Designing an antibody against a Bullifex DUF1653 domain-containing protein

The antibody covers a mixed surface on its target, a DUF1653 domain-containing protein from Bullifex. A polar loop runs into a strand rich in charged side chains, and beside them lies a short helix with some nonpolar surface.

Target sequence: MFLSPVNGCYSKQFKTVKSWDEIRKLLIPSTSREIVKGRYRHFKNKYYEVVDIAIHSETRERYVVYRALYGDKALYIRPYEMFASLVDKTKYPNAGQEYRFELVN

Starting antibody variable domains: VH: EVQLVESGGGLIQPGGSLRLSCAASGLTVRNSIMHWVRQAPGKGLEWVSVLYLDGDAQYADSVKGRFTISRNNSKNTLYLQMNSLRAEDTAIYYCARQRFGGLDSWGQGTLVTVSS VL: DIQMTQSPSSVSASVGDRVTITCRASQGISYILAWYQQKPGKAPQLLIYAASSLHSGVPPRFSGSGSGTDFTLTITSLQPEDFASYYCQQGNSDGPYTFGGGTKVEIK

Modelled complex:
């Protein structure tokens, strides 16, 4: 079960919860979605193709391998959690999507 | 907000066993690279163990064969099973989460004292 | 294992001073190096990751530099809250994850 930080609502409405099981349900991160291969729209309306998920050989951390679908069609890597992160709505209050990259189709 | 809370420390005789727990909130243990780090009284930090996303683990040479890192994903909790404890295992034990090659979230630690 | 040699082991300094702490790795670790601050009775806190990147909320008077084997943490204008112990750590799984011996920064 996920807790979603949709527009920050759950954090503002958090009540005192008495049991650890209830707290875990409220506090288990819901922003950790799975990134799959496919086409994504960046919130600034650029499109990318996620090609694969790579493992950094020294740190063992996950990286998203993705290709721009515009310009020179460059191939990029980005830390998994950065790719999967939410739009900072304080900096971009009028963003038209919740995640920085959203799967299309 | 990430929060890591260790528990299970205490006083134990040499040769004994303890299991430490690290209850997590604000992160998912299943999707995180998690570490144990210890600090003997008045000494520096010593890396102990890591658990990777795929379940692979590594250990410092000083604890190999005696300590086992594990997790329970449904409880969002990391563990350190410590067997055959020695006086030199006396330390505060911290759990920590790795991102970008560094430990960016730490618990408050739990004290393990191994003494006759 | 990769050994991390940290120096000095301690330094006495005044508020406003520049303090420099070094770490040397026994073999190349590219830029996979972190710096931590620890105050007495508290858990360590991340200051710098990837040799030079400031962790969120860390004041800009802290900076890190270096790559390969030689790394430096610099505090450009020491503040009262900066009197603490500092540790480097290499983040390579082949090392694995070795800490430096620490540097205690003391007043005066």
């Amino acid at each position: 079960m996920f807790l979603s930080p949709v527009n920050g609502c759950y954090s503002k409405q958090f009540k005192t919860v008495k049991s650890w099981d209830e707290i875990r349900k409220l506090l288990i991160p819901s922003t950790s979605r799975e990134i799959v291969k496919g086409r994504y729209r960046h919130f600034k309306n650029k499109y990318y193709e996620v090609v694969d998920i790579a493992i950094h050989s020294e740190t063992r951390e996950r990286y998203v391998v993705y290709r721009a679908l515009y310009g020179d069609k460059a191939l990029y890597i980005r830390p998994y959690e950065m790719f999967a992160s939410l739009v900072d709505k304080t900096k971009y209050p009028n963003a038209g999507q919740e995640y920085r990259f959203e799967l299309v189709n | 907000e990430v929060q890591l809370v260790e528990s299970g420390g205490g006083l134990i005789q040499p040769g004994g066993s303890l299991r430490l727990s690290c209850a997590a909130s604000g992160l998912t243990v299943r999707n995180s690279i998690m570490h144990w780090v210890r600090q003997a009284p008045g000494k520096g930090l010593e890396w102990v163990s890591v658990l990777y996303l795929d379940g692979d683990a590594q250990y410092a040479d000083s604890v190999k064969g005696r300590f086992t890192i594990s997790r329970n994903n449904s409880k969002n909790t990391l563990y350190l099973q410590m067997n055959s404890l020695r006086a030199e295992d006396t330390a505060i034990y911290y759990c920590a989460r790795q991102r970008f090659g560094g430990l960016d979230s730490w618990g408050q630690g739990t004290l393990v004292t191994v003494s006759s | 294992d990769i050994q991390m040699t940290q120096s000095p082991s301690s330094v006495s300094a005044s508020v406003g001073d520049r303090v420099t702490i070094t770490c040397r790795a026994s073999q190349g670790i590219s830029y996979i190096l972190a710096w931590y601050q620890q105050k007495p009775g508290k858990a360590p806190q991340l200051l710098i990751y990837a040799a030079s990147s400031l962790h969120s909320g860390v004041p800009p008077r802290f900076s890190g530099s270096g790559s390969g084997t030689d790394f430096t943490l610099t505090i450009t204008s020491l503040q009262p809250e900066d009197f603490a112990s500092y540790y480097c750590q290499q983040g390579n799984s082949d090392g694995p994850y070795t800490f430096g011996g620490g540097t205690k920064v003391e007043i005066k």

Residues are numbered sequentially along each chain, not by an antibody scheme. At the start, the light chain meets target Glu58 and Thr59 in the loop, while the heavy chain covers target Thr59 through Arg62, Pro79 and Met82. Nothing here is measured in a lab: every structure is computed, and each effect is judged from the predicted interface.

1. What happens when the starting design takes heavy-chain Thr28 to Asn and Phe100 to Leu, with light-chain Ser30 to Trp and Ser93 to Gly? Prediction: Modelled affinity falls sharply, and the antibody cannot be placed reliably. In the starting design, heavy-chain Phe100 rests on target Pro79 and Met82, and light-chain Ser93 hydrogen-bonds to the backbone of target Glu58. Losing the ring and the hydroxyl may weaken both contacts, but no single mutation can be blamed.

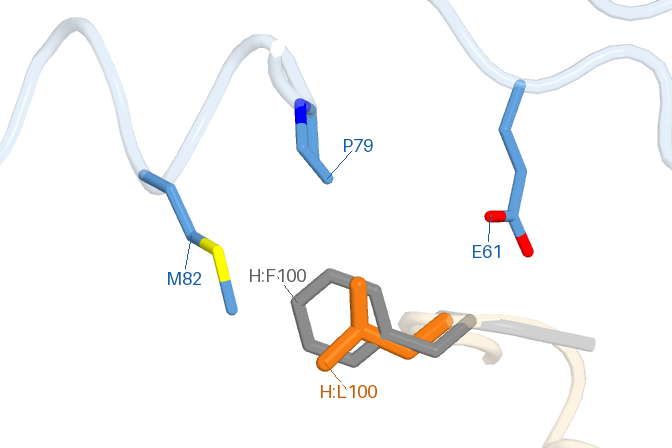
Heavy-chain Phe100 to Leu, overlaid on the earlier pose, with the old side chain gray, the new one orange, and target Glu61, Pro79 and Met82 blue. The close-ups each come from a single predicted structure, whose polar contacts are dashed; the text follows the consensus of the predictions, so the two can differ.

2. How does the design fare with heavy-chain Leu27 to Val, Asp56 to Asn and Phe100 to Tyr, plus light-chain Ser93 to Glu? Prediction: The set is expected to hurt. Heavy-chain Tyr100 keeps the old contacts, but neutral Asn56 loses the salt bridge to target Arg60. Light-chain Glu93 loses the hydrogen bonds to target Glu58, whose like charge may repel it. The antibody shifts and finds other contacts, including a salt bridge from light-chain Asp94 to target Arg60, which apparently do not compensate.

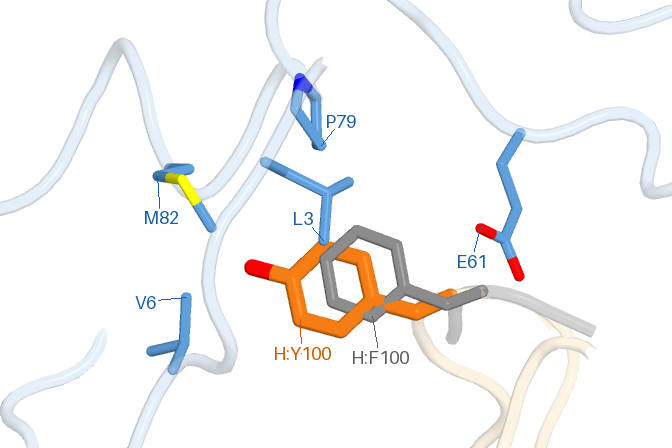
Heavy-chain Phe100 to Tyr near target Glu61, Pro79 and Met82, with the old binder overlaid on the new pose.

3. What follows from heavy-chain Arg30 to Ser and Tyr52 to Phe, with light-chain Ile32 to Val and Asn92 to Trp? Prediction: By the model, this variant is far less likely to bind, so the starting design remains the running best. Shortening light-chain Ile32 could loosen its packing on target Glu58 and Thr59, and light-chain Trp92 could crowd that loop. Without a dependable structure, both ideas are guesses.

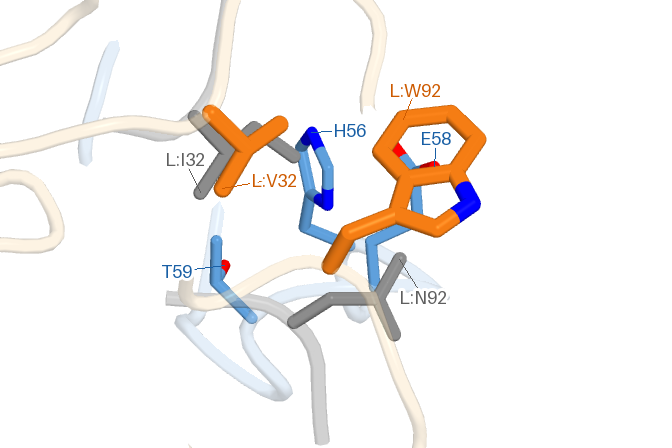
Light-chain Ile32 to Val and Asn92 to Trp, overlaid on the earlier pose beside target His56, Glu58 and Thr59.

4. What do heavy-chain Leu53 to Trp and Asp56 to Trp do together? Prediction: Computed affinity rises, and this becomes the running best. Where leucine touched only target Arg62, Trp53 also reaches target Ile55 and hydrogen-bonds to the backbone of target Arg60. Trp56 trades a salt bridge for packing on that same Arg60. Broad aromatic rings suit the flat charged end of arginine, which may explain the gain. The antibody also shifts, bringing heavy-chain Asn31 onto target Tyr80 and heavy-chain Arg97 into a salt bridge with target Glu81, while heavy-chain Phe100 leaves target Met82.

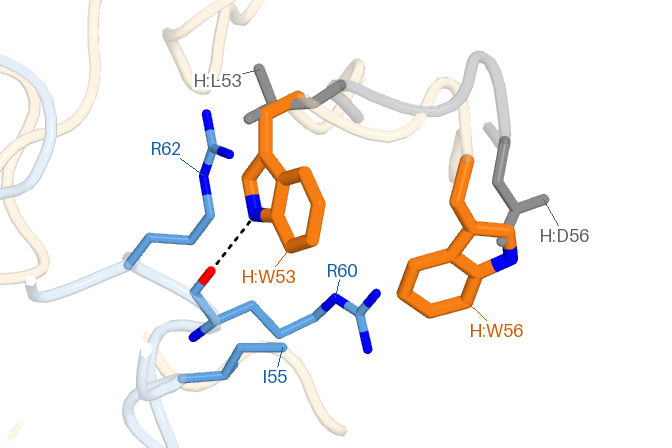
Heavy-chain Leu53 to Trp and Asp56 to Trp, with target Ile55, Arg60 and Arg62.

5. What is the effect of heavy-chain Ile33 to Pro, Gln58 to Arg and Leu103 to Phe, with light-chain Asn92 to Ile? Prediction: Modelled binding is improved, and all four mutations are carried forward. Heavy-chain Pro33 sits against target Glu61 as isoleucine did, and light-chain Ile92 makes fuller contact with target Glu58. The other two have no lasting contact with the target. The pose moves, and heavy-chain Arg30 gains a salt bridge to target Glu34 while heavy-chain Trp53 loses its hydrogen bond. The benefit may come indirectly, through loop shape.

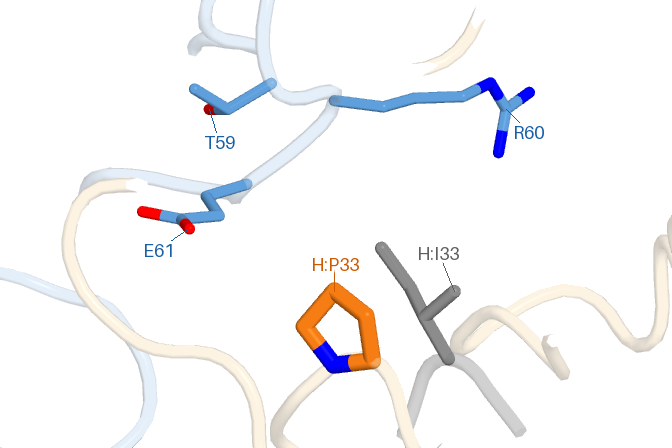
Heavy-chain Ile33 to Pro beside target Thr59, Arg60 and Glu61.

6. How does the complex respond to heavy-chain Thr28 to Tyr, Arg30 to Tyr and Asn31 to Val, with light-chain Ile92 to Asn? Prediction: These mutations are expected to destabilize it. Heavy-chain Tyr30 removes a positive charge near target Arg62 but forfeits the salt bridge to target Glu34. Heavy-chain Val31 keeps target Glu81 and loses Tyr80. These losses are plausible causes, since light-chain Asn92 still lies against target Glu58.

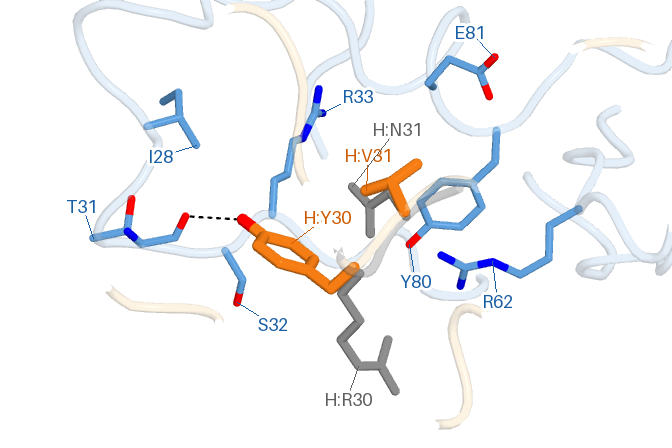
Heavy-chain Arg30 to Tyr and Asn31 to Val near target Ser32, Arg62, Tyr80 and Glu81, with the old binder overlaid on the new pose.

7. What comes of heavy-chain Tyr52 to Phe and light-chain Ser93 to Ala, each removing a hydroxyl? Prediction: Computed binding is reduced. Ala93 keeps the main-chain hydrogen bond to target Glu58 but cannot make serine's side-chain bond. Phe52 still touches target Arg60, yet in the shifted pose heavy-chain Asp54 and Trp56 lose their hold on that arginine. Either hydroxyl may help position the antibody.

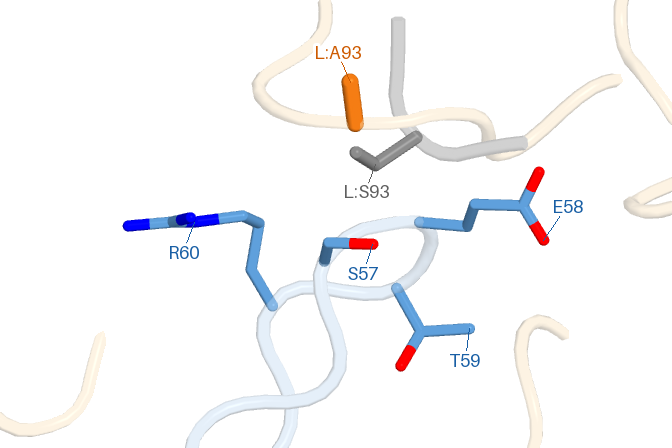
Light-chain Ser93 to Ala beside target Ser57 through Arg60.

8. What about heavy-chain Thr28 to Lys and Phe100 to Tyr, with light-chain Tyr31 to Val and Gly91 to Tyr? Prediction: Expected affinity falls steeply. Heavy-chain Tyr100 preserves its contacts, while Lys28 only grazes target Ser32. Light-chain Tyr91 now presses on target Thr59, but light-chain Ile32 and Ile92 lose packing on that loop, and Ser93 loses its side-chain hydrogen bond. A large ring in place of glycine may displace its neighbours.

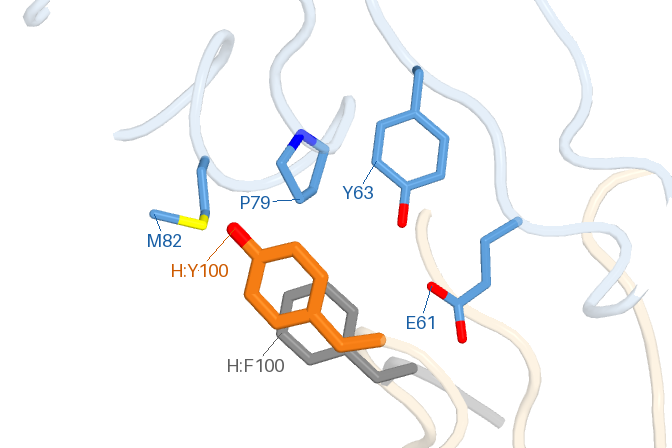
Heavy-chain Phe100 to Tyr with target Glu61, Tyr63, Pro79 and Met82.

9. Where do heavy-chain Asn31 to His and light-chain Ser93 to Asp lead? Prediction: The model finds binding much less likely. His31 keeps the contacts with target Tyr80 and Glu81. Asp93 loses the side-chain hydrogen bond to the backbone of target Glu58 and puts a negative charge near that acidic residue, making it the likelier cause. The salt bridge from heavy-chain Asp54 to target Arg60 also disappears.

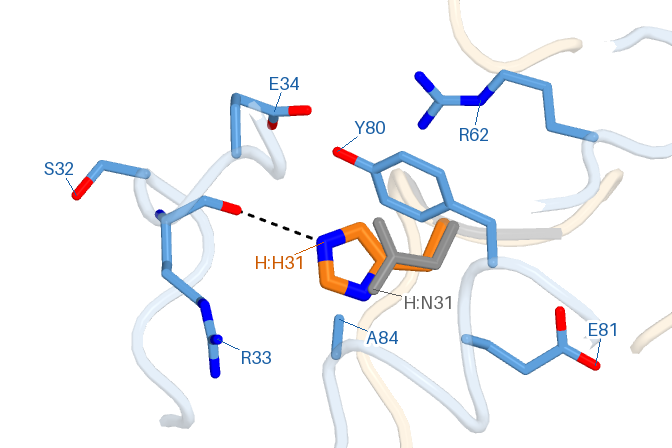
Heavy-chain Asn31 to His near target Arg62, Tyr80, Glu81 and Ala84.

10. What results from heavy-chain Asn31 to Leu and Asp54 to Tyr? Prediction: The pair is expected to hurt badly, and no trustworthy pose emerges. Tyrosine cannot replace the salt bridge from Asp54 to target Arg60. That is a reasonable suspect, though Leu31 may also fit poorly where asparagine met target Tyr80 and Glu81.

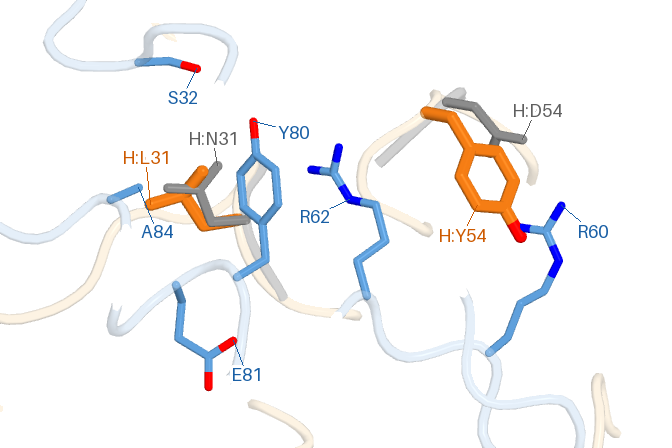
Heavy-chain Asn31 to Leu and Asp54 to Tyr, overlaid on the earlier pose near target Arg60, Tyr80 and Glu81.

11. How do light-chain His55 to Gln and Gly95 to Tyr affect the complex? Prediction: They are expected to stabilize it, and both join the running best. Neither position steadily touches the target, before or after, so direct contacts do not explain the gain. Elsewhere in the light chain, Ser30 gains a hydrogen bond to target Glu58 and Ser93 settles against target Thr59, while Ile92 loses its packing. This hints at a small adjustment of the loops.

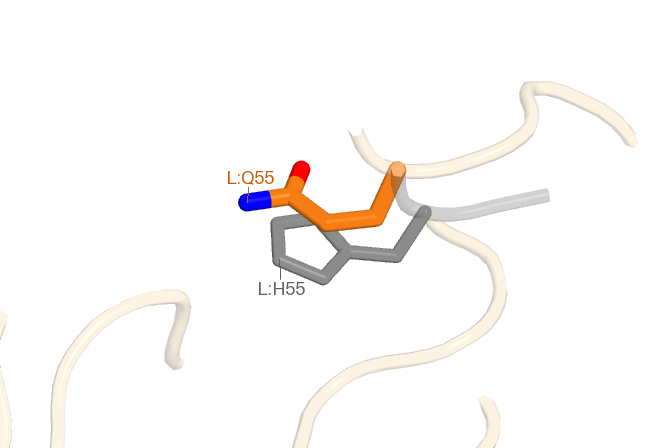
Light-chain His55 to Gln, with no target residue close enough to draw.

12. What happens with heavy-chain Tyr52 to Trp and Asp54 to Ser? Prediction: Modelled binding is greatly reduced, and the antibody's placement becomes uncertain. Both original residues engage target Arg60, one by packing and one by charge. As in trial 10, removing Asp54 accompanies a large loss, which suggests that its salt bridge matters, although neither trial isolates it.

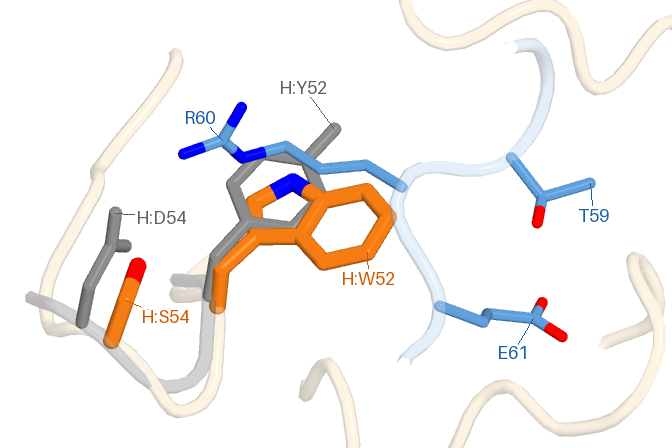
Heavy-chain Tyr52 to Trp and Asp54 to Ser, overlaid on the earlier pose beside target Thr59, Arg60 and Glu61.

13. What is the outcome of heavy-chain Gly101 to Ser and light-chain Tyr97 to His? Prediction: Computed affinity falls. Ser101 keeps the backbone hydrogen bond to target Glu61, His97 loses tyrosine's faint contact with target Thr59, and the pose shifts. These modest changes explain little, though there may be scant room for a side chain at heavy-chain position 101.

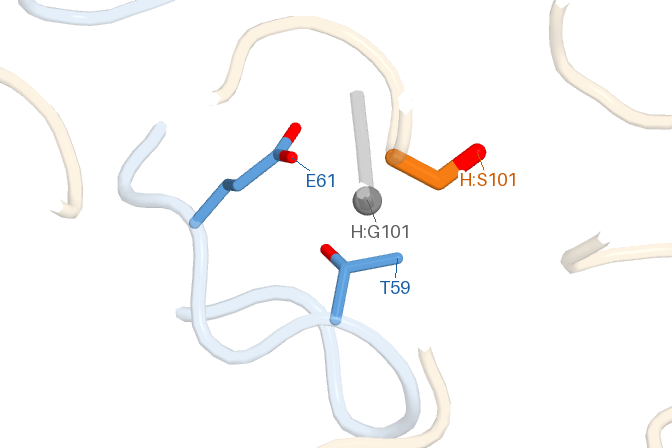
Heavy-chain Gly101 to Ser with target Thr59 and Glu61.

14. How do heavy-chain Ser32 to Asn and Gly101 to Tyr fare? Prediction: They strongly destabilize the modelled complex, leaving no reliable structure. Ser32 only brushes target Glu81 in the running best, whereas Gly101 bonds to target Glu61 through its backbone. Crowding at position 101 would fit both this trial and the last, with the larger side chain accompanying the larger loss.

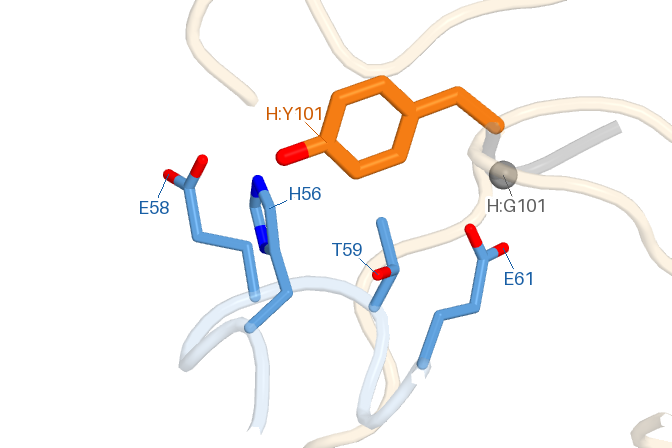
Heavy-chain Gly101 to Tyr, overlaid on the earlier pose near target His56, Glu58, Thr59 and Glu61.

15. What do heavy-chain Tyr52 to Trp and Trp56 to Glu bring? Prediction: Computed binding is essentially unchanged, and the running best stays as it is. Both new residues lie against target Arg60, and Glu56 adds a salt bridge to it. That gain may be offset by heavy-chain Arg58, whose like charge now sits near the same arginine. Since Trp52 is tolerated here, Asp54 to Ser looks the likelier problem in trial 12.

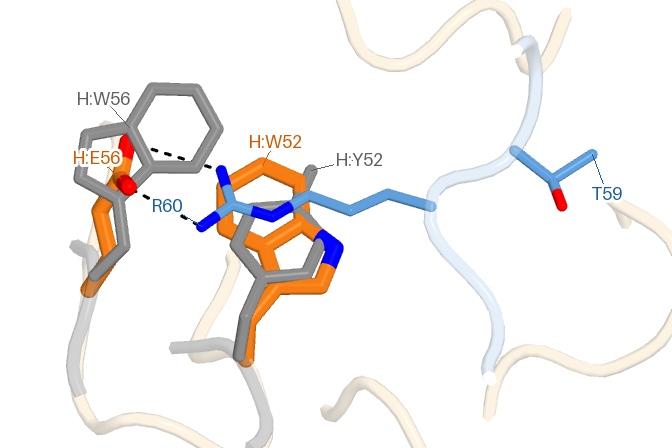
Heavy-chain Tyr52 to Trp and Trp56 to Glu beside target Thr59 and Arg60.

16. What follows from heavy-chain Thr28 to Gly and light-chain Ser93 to Asn? Prediction: The variant is less likely to bind, by the model. Asn93 touches more of the target and bonds to the backbone of target Ser57, but loses serine's side-chain bond to the backbone of target Glu58. That particular bond may be worth more than the added contacts. Alternatively, Gly28, at the edge of the interface, may loosen its own loop.

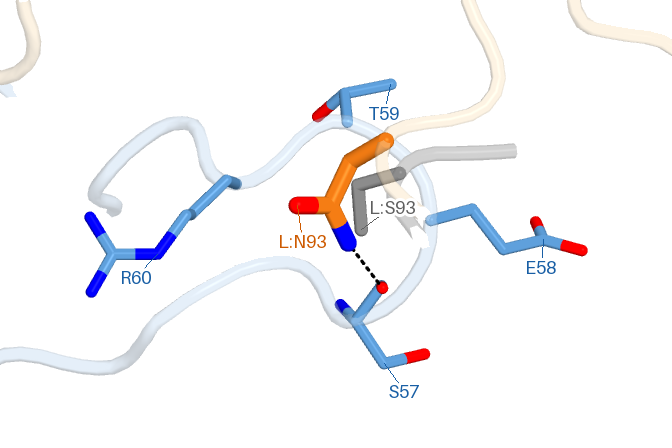
Light-chain Ser93 to Asn with target Ser57 through Arg60.

17. What is the effect of heavy-chain Arg99 to Leu and light-chain Ile92 to Tyr? Prediction: Expected binding is reduced. Arg99 lies along target Glu81 and Met82 and forms a salt bridge with the glutamate, whereas leucine touches target Pro79 instead. Tyr92 gains packing on target Glu58, and heavy-chain Phe100 regains target Met82, but the new contacts seem not to repay the lost charge pair.

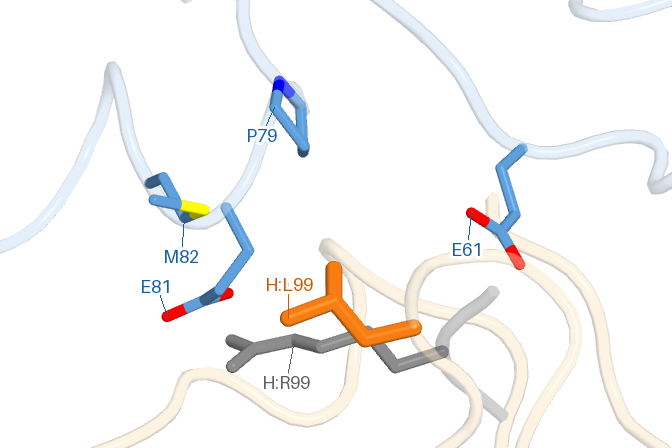
Heavy-chain Arg99 to Leu near target Glu61, Pro79, Glu81 and Met82.

18. What comes of heavy-chain Pro33 to Leu, Phe100 to Lys and Gly101 to Asp, with light-chain Ile32 to Ala? Prediction: Modelled affinity drops a long way, and no credible pose is found. All three heavy-chain positions contact target Glu61 in the running best. Asp101 could crowd and repel it, while Lys100 and Ala32 could weaken packing on target Pro79 and the target loop, respectively. Their shares cannot be separated.

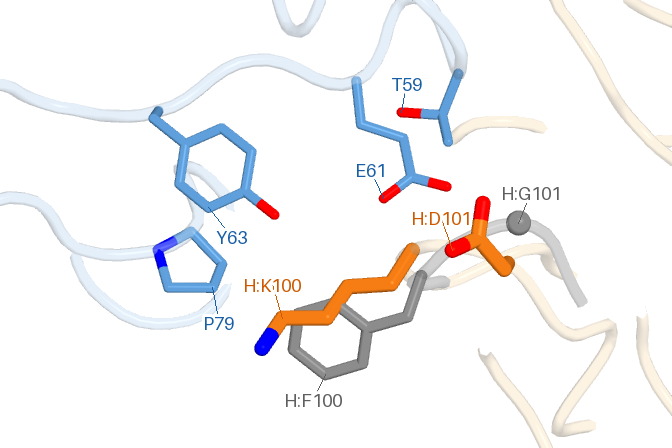
Heavy-chain Phe100 to Lys and Gly101 to Asp, overlaid on the earlier pose near target Thr59, Glu61, Tyr63 and Pro79.

The best design overall comes from trial 11 and combines the mutations of trials 4, 5 and 11. Its predicted binding is much improved over the start, and its interface is modelled with confidence.

Final sequences: VH: EVQLVESGGGLIQPGGSLRLSCAASGLTVRNSPMHWVRQAPGKGLEWVSVLYWDGWARYADSVKGRFTISRNNSKNTLYLQMNSLRAEDTAIYYCARQRFGGFDSWGQGTLVTVSS VL: DIQMTQSPSSVSASVGDRVTITCRASQGISYILAWYQQKPGKAPQLLIYAASSLQSGVPPRFSGSGSGTDFTLTITSLQPEDFASYYCQQGISDYPYTFGGGTKVEIK

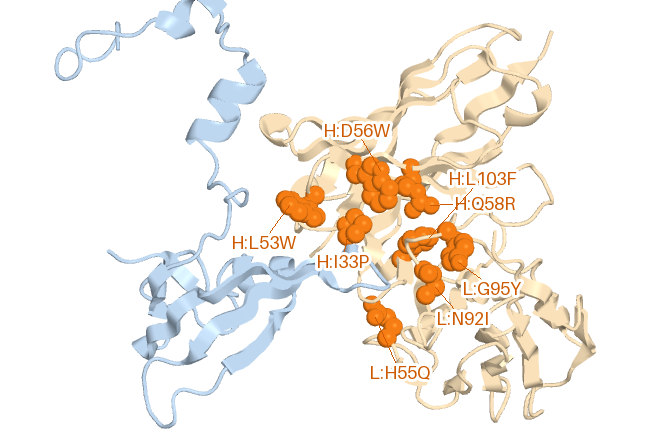
The whole final complex, with the target pale blue, the binder pale orange, and side chains that differ from the start as orange spheres.

The predictions favor a binder that meets the target's strand arginines with aromatic rings and an acid. Heavy-chain Tyr52, Asp54 and Trp56 surround target Arg60, and heavy-chain Trp53 covers target Arg62. Tryptophan at heavy-chain 52 with glutamate at 56 serves about equally well. Target Glu61 is held by heavy-chain Pro33, the polar Gln98, and the backbone of Phe100 and Gly101. Toward the helix, the favored arrangement has heavy-chain Phe100 on target Pro79, heavy-chain Asn31 on target Tyr80, and a positive heavy-chain Arg99 paired with target Glu81. The target's Glu58 and Thr59 suit small hydrogen-bonding side chains, light-chain Ser30 and Ser93, beside the nonpolar light-chain Ile32.

Because mutations always come in groups, advice on single positions is an inference. With that limit, the predictions favor keeping the charges of heavy-chain Asp54 and Arg99, avoiding bulk at heavy-chain Gly101 and light-chain Gly91, and leaving heavy-chain Phe100 and light-chain Ser93 alone, since every trial that replaces either has lower predicted affinity.